Side-chain replacements in a nanobody against VapC9

The target is a VapC9 PIN-like domain-containing protein from a Candidatus Bathyarchaeota archaeon. Its site combines strands, which offer backbone hydrogen bonds, with helices bearing hydrophobic and aromatic side chains.

Target sequence: MMTYKNSSKVERSGKVVVFDTNILLFMVRKPSDIFAELEEIVKEPFVPVVLDVTLMEISKLTKSKSIKLKLNALTVYDFIIKKLQVVNFNKKNLSVDEAIYQFAIENNCIVVTGDKKLRQMLKHKGIKVICIKNRHLKEC

Starting nanobody (VHH), 116 residues: QVQLVESGGGLVRTGGSLRLSCAASGSGVSINIVKWYRQAPGLQREWIATILFGGDVHYASSVEGRFTGSRENEETVYLYLNNLEPEDTAVYYCEVLVLRGVRLYWGQGTQVTVSS

Structure prediction before any mutation:
């Protein structure tokens, strides 16, 4: 939690880091370690972000058929609501991956994803991508 | 430039109610997500509610059923505090995300004091 500052114009900013659904589901099984790993990779202040469409995907999974997936999704949903920022990026007719791609380009974000196609598209545009390798986050 | 102001705090008796507001001003401001926190003297800052852009609200278990959040418009959000107890005494803060540059803003806070 950032220290409260008594000012008429308080701004806190940093590099934007965007997560996809599958990364969040993986990371929820390792509470609190994810930010430590990100801090070592990013090496500057950052704002961890989830898009509204990604939150909606998680929300649907909380009603899933699978008990394990449902519980993991509930844990992720609670984590997002409490610890992450949710950005309303309501671009009509975009898939979740398209929304992440477009948002990252517009805001020059770092993207954390395991999706190979999305990674290739982002790297083509010079966007930094962080992936999971051997159960840890690594720049890829 | 964005300015964020919390207001609506005050002194109220146990069982009373207050309406807190979180208002942003500035050219082209559009509040995305709003999070409410509170901090009592000597305690850690506590998350109490998150108000999503669409108006859906999520609450901490400590306030669920007593507090109600709502979005008035793109610049203003309310938090209604009902059935207040002395344990609700704290400074209440809103944290706002603004999409222009993806910036977090944090207000000065508004004091809520609940007497027995």
């Amino acid at each position: 939690m950032m220290t409260y500052k008594n000012s008429s114009k308080v701004e806190r900013s940093g590099k934007v880091v965007v997560f996809d659904t599958n990364i969040l589901l993986f990371m929820v099984r390792k509470p609190s370690d994810i930010f430590a790993e990100l801090e070592e990779i990013v090496k500057e202040p950052f704002v961890p972000v989830v898009l509204d469409v990604t939150l909606m995907e998680i929300s649907k999974l909380t009603k899933s058929k699978s008990i394990k997936l449902k519980l993991n999704a509930l844990t992720v949903y609670d984590f997002i609501i409490k610890k992450l920022q949710v950005v309303n990026f309501n671009k009509k007719n975009l898939s979740v991956d398209e929304a992440i791609y477009q948002f990252a380009i517009e805001n020059n974000c770092i993207v954390v994803t395991g999706d190979k196609k999305l990674r290739q598209m982002l790297k083509h545009k010079g966007i930094k991508v962080i992936c999971i390798k051997n159960r840890h986050l690594k720049e890829c | 430039q964005v300015q964020l102001v919390e207001s609506g705090g005050g002194l109220v008796r146990t069982g009373g109610s207050l309406r807190l507001s979180c208002a942003a001003s500035g050219s082209g401001v559009s509040i995305n997500i709003v999070k409410w926190y509170r901090q009592a003297p000597g305690l850690q800052r506590e998350w109490i509610a998150t108000i999503l852009f669409g108006g859906d609200v999520h609450y901490a278990s400590s306030v669920e059923g007593r507090f109600t959040g709502s979005r008035e418009n793109e610049e203003t959000v309310y938090l209604y505090l009902n059935n207040l107890e002395p344990e609700d005494t704290a400074v209440y803060y809103c944290e706002v995300l603004v999409l222009r540059g993806v910036r977090l803003y944090w207000g000065q806070g508004t004091q809520v004091t609940v007497s027995s």

Every structure here is predicted, and every effect comes from comparing computed interfaces, with nothing measured. Each trial alters the parent sequence, meaning the best design so far. Replacements are always in the binder, and numbering runs sequentially along each chain.

Trial 1. T50V, F53S and L104Q come together. Binder T50 rests on target I81 and hydrogen-bonds to its backbone, F53 meets target N88, and L104 touches target Q85 while pairing backbones with R12. How does this variant stack up against the parent sequence? Result: far behind in predicted binding. No reliable bound arrangement emerges. Each replacement alters polarity at a contact, but none can be blamed individually.

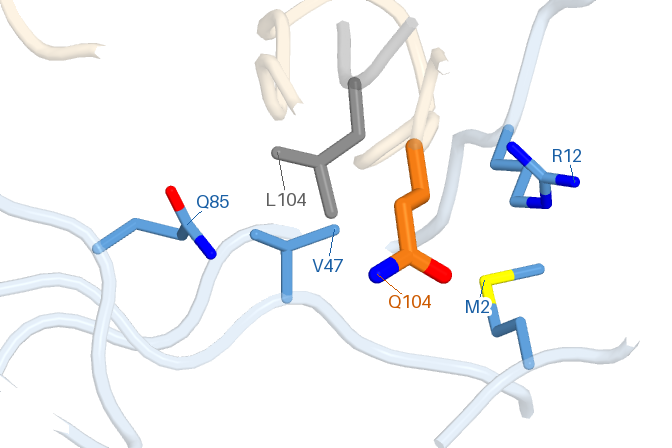
L104Q laid onto the earlier pose near target R12, V47 and Q85, with the old side chain gray, the new one orange and target residues blue. Throughout, dashed lines are the polar contacts of just the one model drawn; the text counts only contacts that most of the models share.

Trial 2. L52V, F53Y and L97E change residues lying against target L55, N88 and V87, respectively. Is affinity likely to rise or fall? Result: it is predicted to fall sharply. The binder cannot be placed with confidence. A carboxylate beside hydrophobic target V87 is a plausible cause, though it is not tested alone.

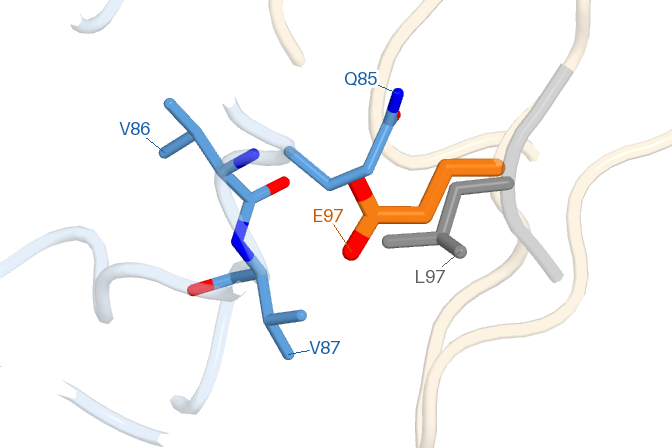
L97E laid onto the earlier pose beside target Q85, V86 and V87.

Trial 3. V102I enlarges a CDR3 residue nestled against target V16, F103 and N107. Is that bad news for binding? Result: no, the prediction is good news, and V102I is carried forward. I102 contacts target V16 and F103, while binder N32 and L52 lose their packing against target N88 and L55. The extra carbon may fill this hydrophobic patch more fully.

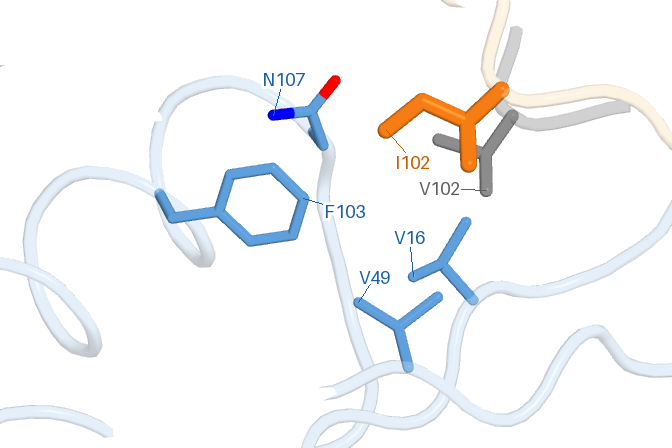
V102I among target V16, V49, F103 and N107.

Trial 4. D56E lengthens an acidic CDR2 residue that has no consistent target contact. Does it make a weaker or stronger partner? Result: stronger, as modelled, so D56E joins the parent sequence. E56 just grazes target Y77, and the binder shifts its position. So faint a contact explains little, and the shift may matter more.

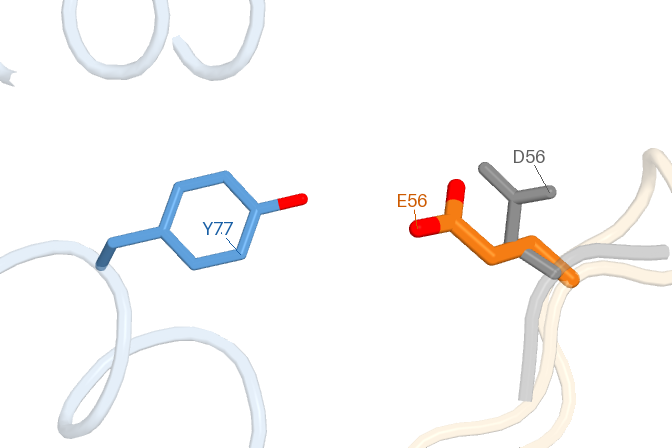
D56E beside target Y77.

Trial 5. F53Y changes the ring against target N88, alongside L104F and Y105W in CDR3. Binder L104 pairs backbones with target R12 and touches V47 and Q85, while Y105 leans on target E11. Do these replacements hurt binding? Result: yes, predicted binding suffers badly. No dependable complex is found. The bulkier CDR3 side chains might crowd the target's strands, but their separate effects are unknown.

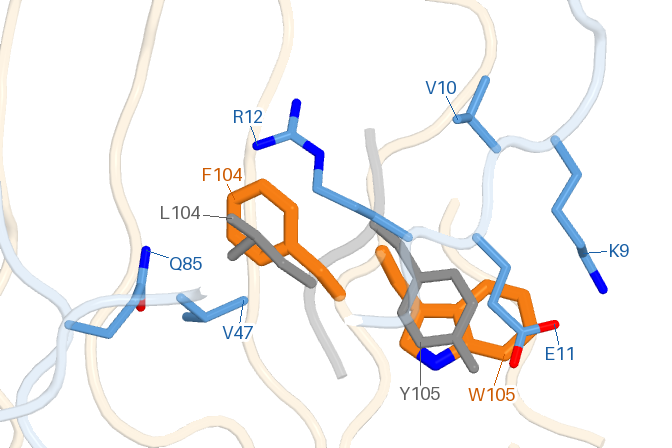
L104F and Y105W near target E11, R12, V47 and Q85.

Trial 6. L52I, F53N and I102Y are combined. Binder L52 now sits against target I81, F53 against N88, and I102 against V16 and F103. How does the variant compare with the parent sequence? Result: far behind in computed binding. Its placement is uncertain. Tyrosine may be too large or polar for a patch that accepts valine and isoleucine, although either CDR2 replacement could contribute.

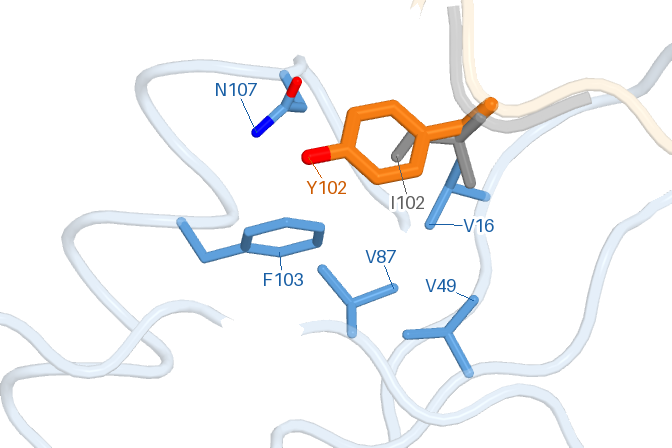
I102Y among target V16, V87, F103 and N107.

Trial 7. I33A trims a CDR1 side chain that presses against target V86. Should we expect affinity to be gained or lost? Result: a gain is predicted, and I33A is kept. A33 only brushes target V86, which binder L52 now contacts. Binder N32 and K35 lose hydrogen bonds to the backbones of target V86 and K82, respectively. Perhaps the smaller residue lets CDR2 settle against the strand, outweighing those losses.

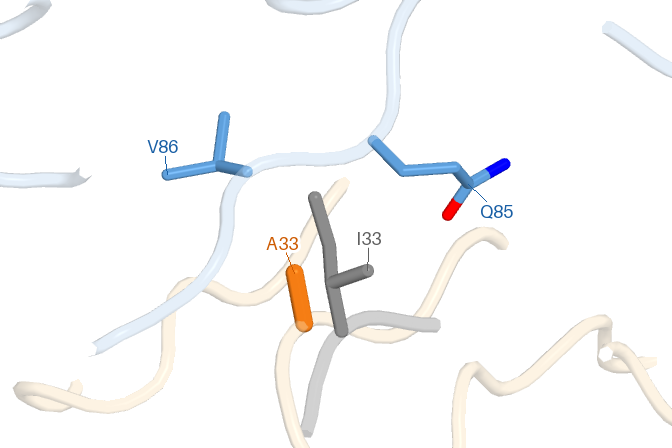
I33A beside target Q85 and V86.

Trial 8. F53Y, on its own, adds a hydroxyl to the CDR2 ring resting on target N88. Is this bad news for binding? Result: neither good nor bad in the prediction, and the parent sequence stays. Y53 keeps the same contact, suggesting that the hydroxyl adds little. The losses in trials 2 and 5 therefore probably involve the accompanying replacements.

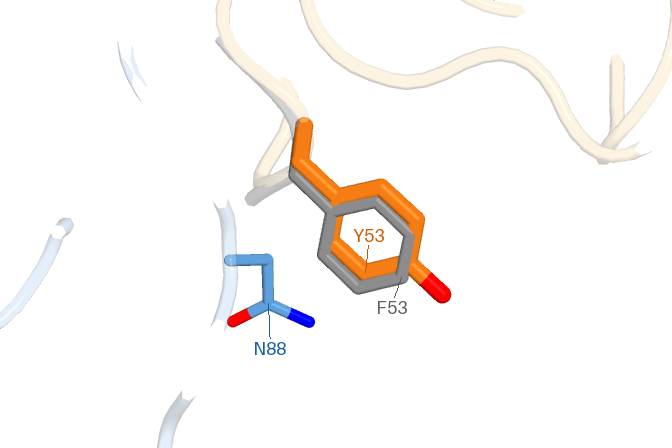
F53Y beside target N88.

Trial 9. V34A in CDR1 and G101P in CDR3 accompany F53Y. Binder F53 touches target N88, while V34 and G101 make no lasting contact. Is this a weaker or stronger partner? Result: stronger, by the prediction, and all three are carried forward. Y53 stays on target N88, and A34 and P101 remain without steady contacts, yet the hydrogen bonds lost in trial 7 return. Since F53Y alone is neutral, proline may be stiffening CDR3, or alanine adjusting how CDR1 sits.

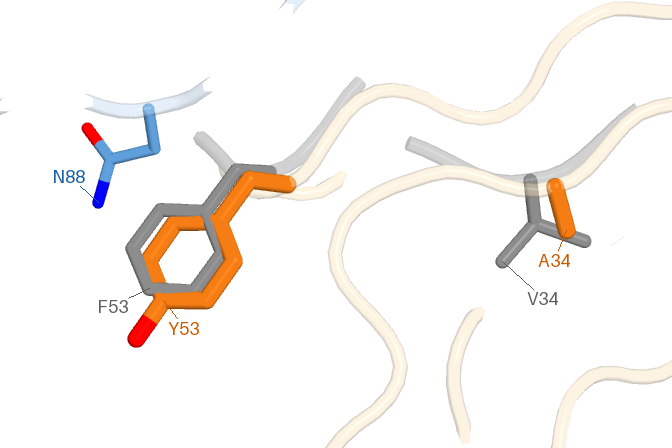
F53Y and V34A, with target N88.

Trial 10. T50V swaps a hydroxyl for a methyl in CDR2, where threonine both touches target I81 and hydrogen-bonds to its backbone. Does this hurt binding? Result: yes, modelled binding weakens. V50 still touches target I81, but the hydrogen bond is gone, as is binder L52's contact with that residue. Valine is nearly threonine's shape, which points to the hydroxyl as the useful feature.

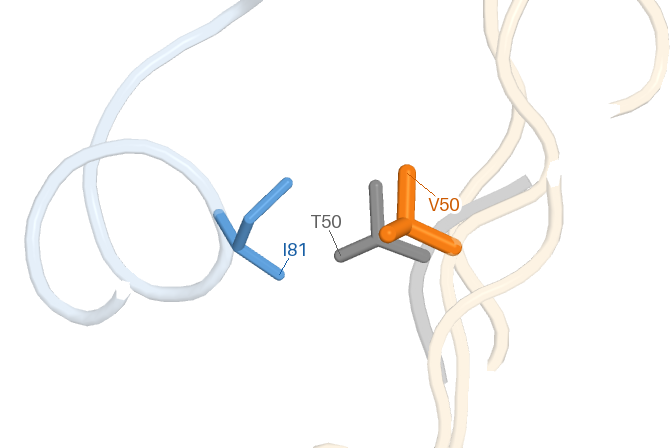
T50V beside target I81.

Trial 11. L52I, E95D and L97K come next. Binder L52 lies against target I81 and V86, while in CDR3, E95 hydrogen-bonds to target Q85 and L97 packs against it. Where does the variant stand against the parent sequence? Result: far behind in predicted binding. No trustworthy pose remains to inspect. Aspartate may fall short of target Q85, and lysine may bury a charge, echoing the glutamate in trial 2.

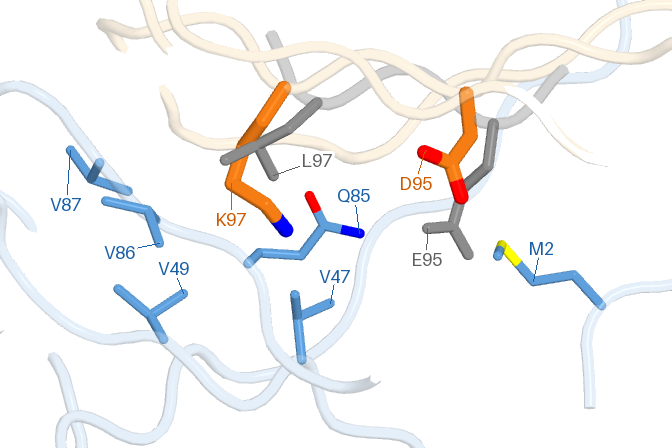
L97K and E95D near target V47, Q85 and V87.

Trial 12. T50I puts a larger hydrophobic side chain in place of the threonine bonded to target I81's backbone. Is affinity likely to grow or shrink? Result: a large loss is predicted. I50 contacts target V86 instead. Binder N32 and K35 lose their bonds to the target's V86 and K82 backbones, and framework W47 leaves target K82. New packing of binder N32 on target N88 and L97 on V87 does not compensate. Added bulk probably compounds the missing hydroxyl.

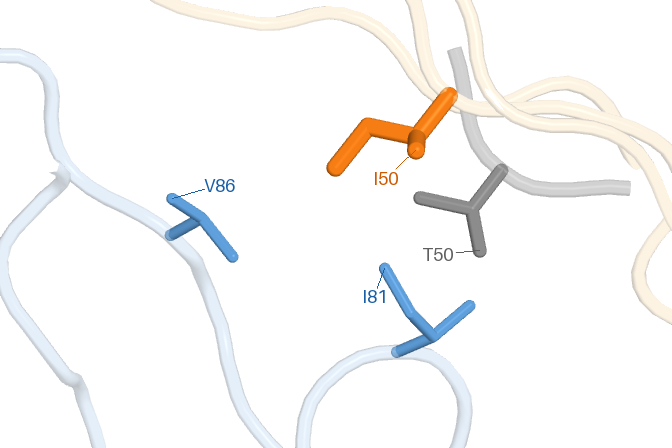
T50I with target I81 and V86.

Trial 13. R103N removes a CDR3 arginine that forms a salt bridge with target E11 and touches S13. Is that bad news for binding? Result: no, predicted binding is about level, and the parent sequence is retained. N103 only skims target E11, R12 and S13, and binder K35 loses its bond to target I81's backbone. The salt bridge may be worth little, as is common when water competes for the charges.

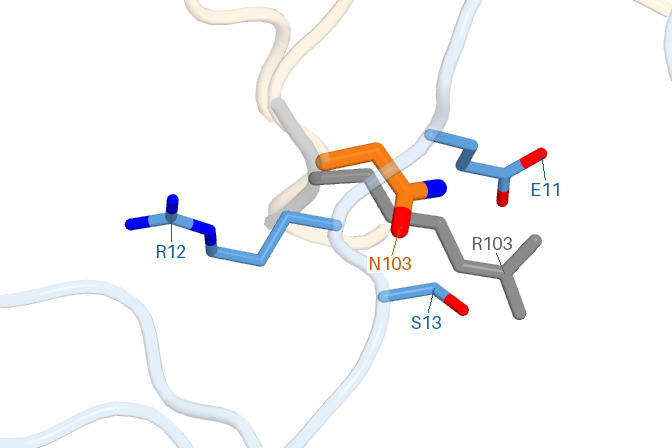
R103N beside target E11, R12 and S13.

Trial 14. E56D restores the original aspartate where glutamate grazes target Y77. Does it make a weaker or stronger partner? Result: apparently neither, as computed, so E56 stays. D56 has no persistent contact, and binder K35 again loses its bond to target I81. The benefit in trial 4 may depend on the surrounding sequence, which has since changed.

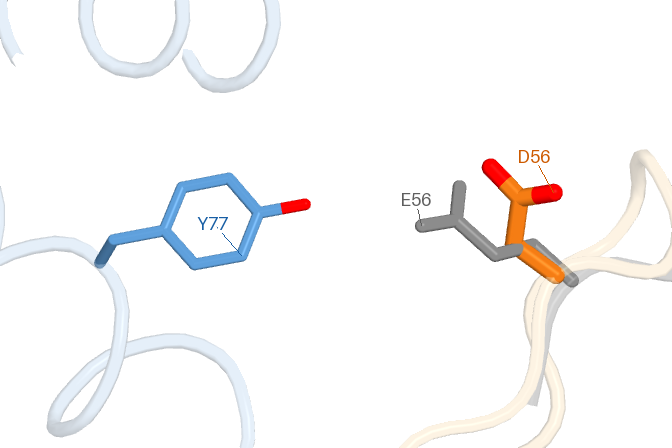
E56D near target Y77.

Trial 15. Y53L, E56V and L104M are combined. Binder Y53 rests on target N88, E56 brushes Y77, and L104 touches target R12 and Q85 while pairing backbones with R12. Do they hurt binding? Result: yes, severely in the prediction. L53 and M104 preserve those contacts, and V56 makes no steady one. Binder T50 and L52 stop packing against target I81, N32 trades its bond with target V86 for N88, and L97 gains target V87. The binder seems to ease away from the helix, though no single replacement can be held responsible.

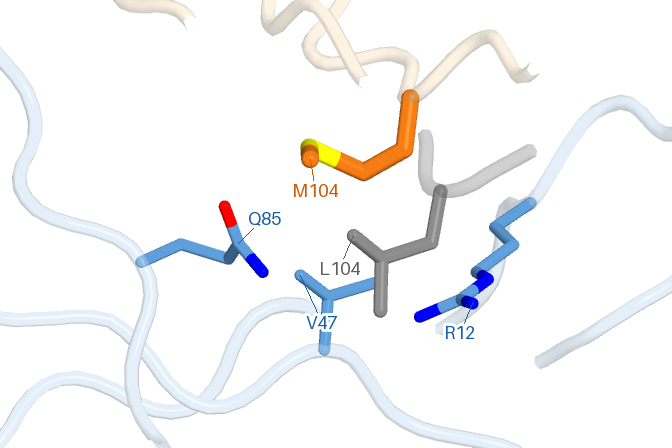
L104M near target R12, V47 and Q85.

The best design overall comes from trial 9. It carries I33A, V34A, F53Y, D56E, G101P and V102I, and its predicted binding is far better than the starting design's.

Final sequence: QVQLVESGGGLVRTGGSLRLSCAASGSGVSINAAKWYRQAPGLQREWIATILYGGEVHYASSVEGRFTGSRENEETVYLYLNNLEPEDTAVYYCEVLVLRPIRLYWGQGTQVTVSS

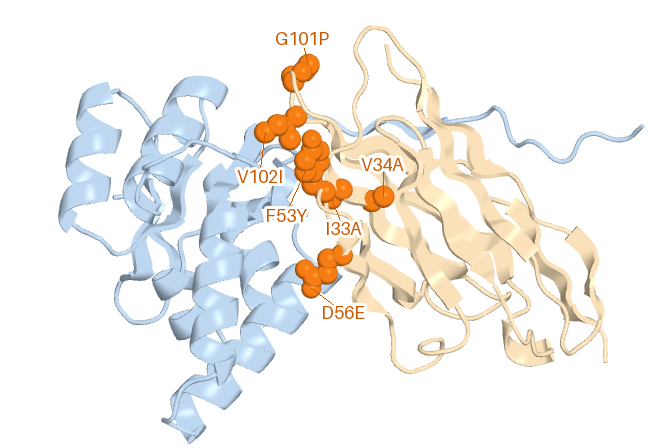
The whole final complex, with the target pale blue, the binder pale orange and side chains that differ from the start as orange spheres.

At the target helix bearing Y77, I81 and K82, the predictions favor hydrogen bonds surrounded by hydrophobic packing. Binder T50 gives the clearest evidence, with its small, hydroxyl-bearing side chain preferred to valine or isoleucine. Binder K35 also bonds to the target backbone here, while W47, L52 and H58 supply packing.

Along the strands, the favored design keeps binder N32 bonded to the target backbone, E95 and L97 against target Q85, and L104 and W106 paired with the backbones of target R12 and V10. These roles rest on modelled contacts, since none of these residues is replaced alone. Single replacements favor a small alanine at binder position 33 and isoleucine at 102, against target V16 and F103. Either phenylalanine or tyrosine serves at binder position 53, either acid at 56 in the final sequence, and the charge at 103 appears optional.

Above all, the predictions argue against replacing binder T50 with a hydrophobic residue. More tentatively, because the evidence comes from combined replacements, they discourage a charge at position 97, bulky rings at 102 or 104, and reshaping L52.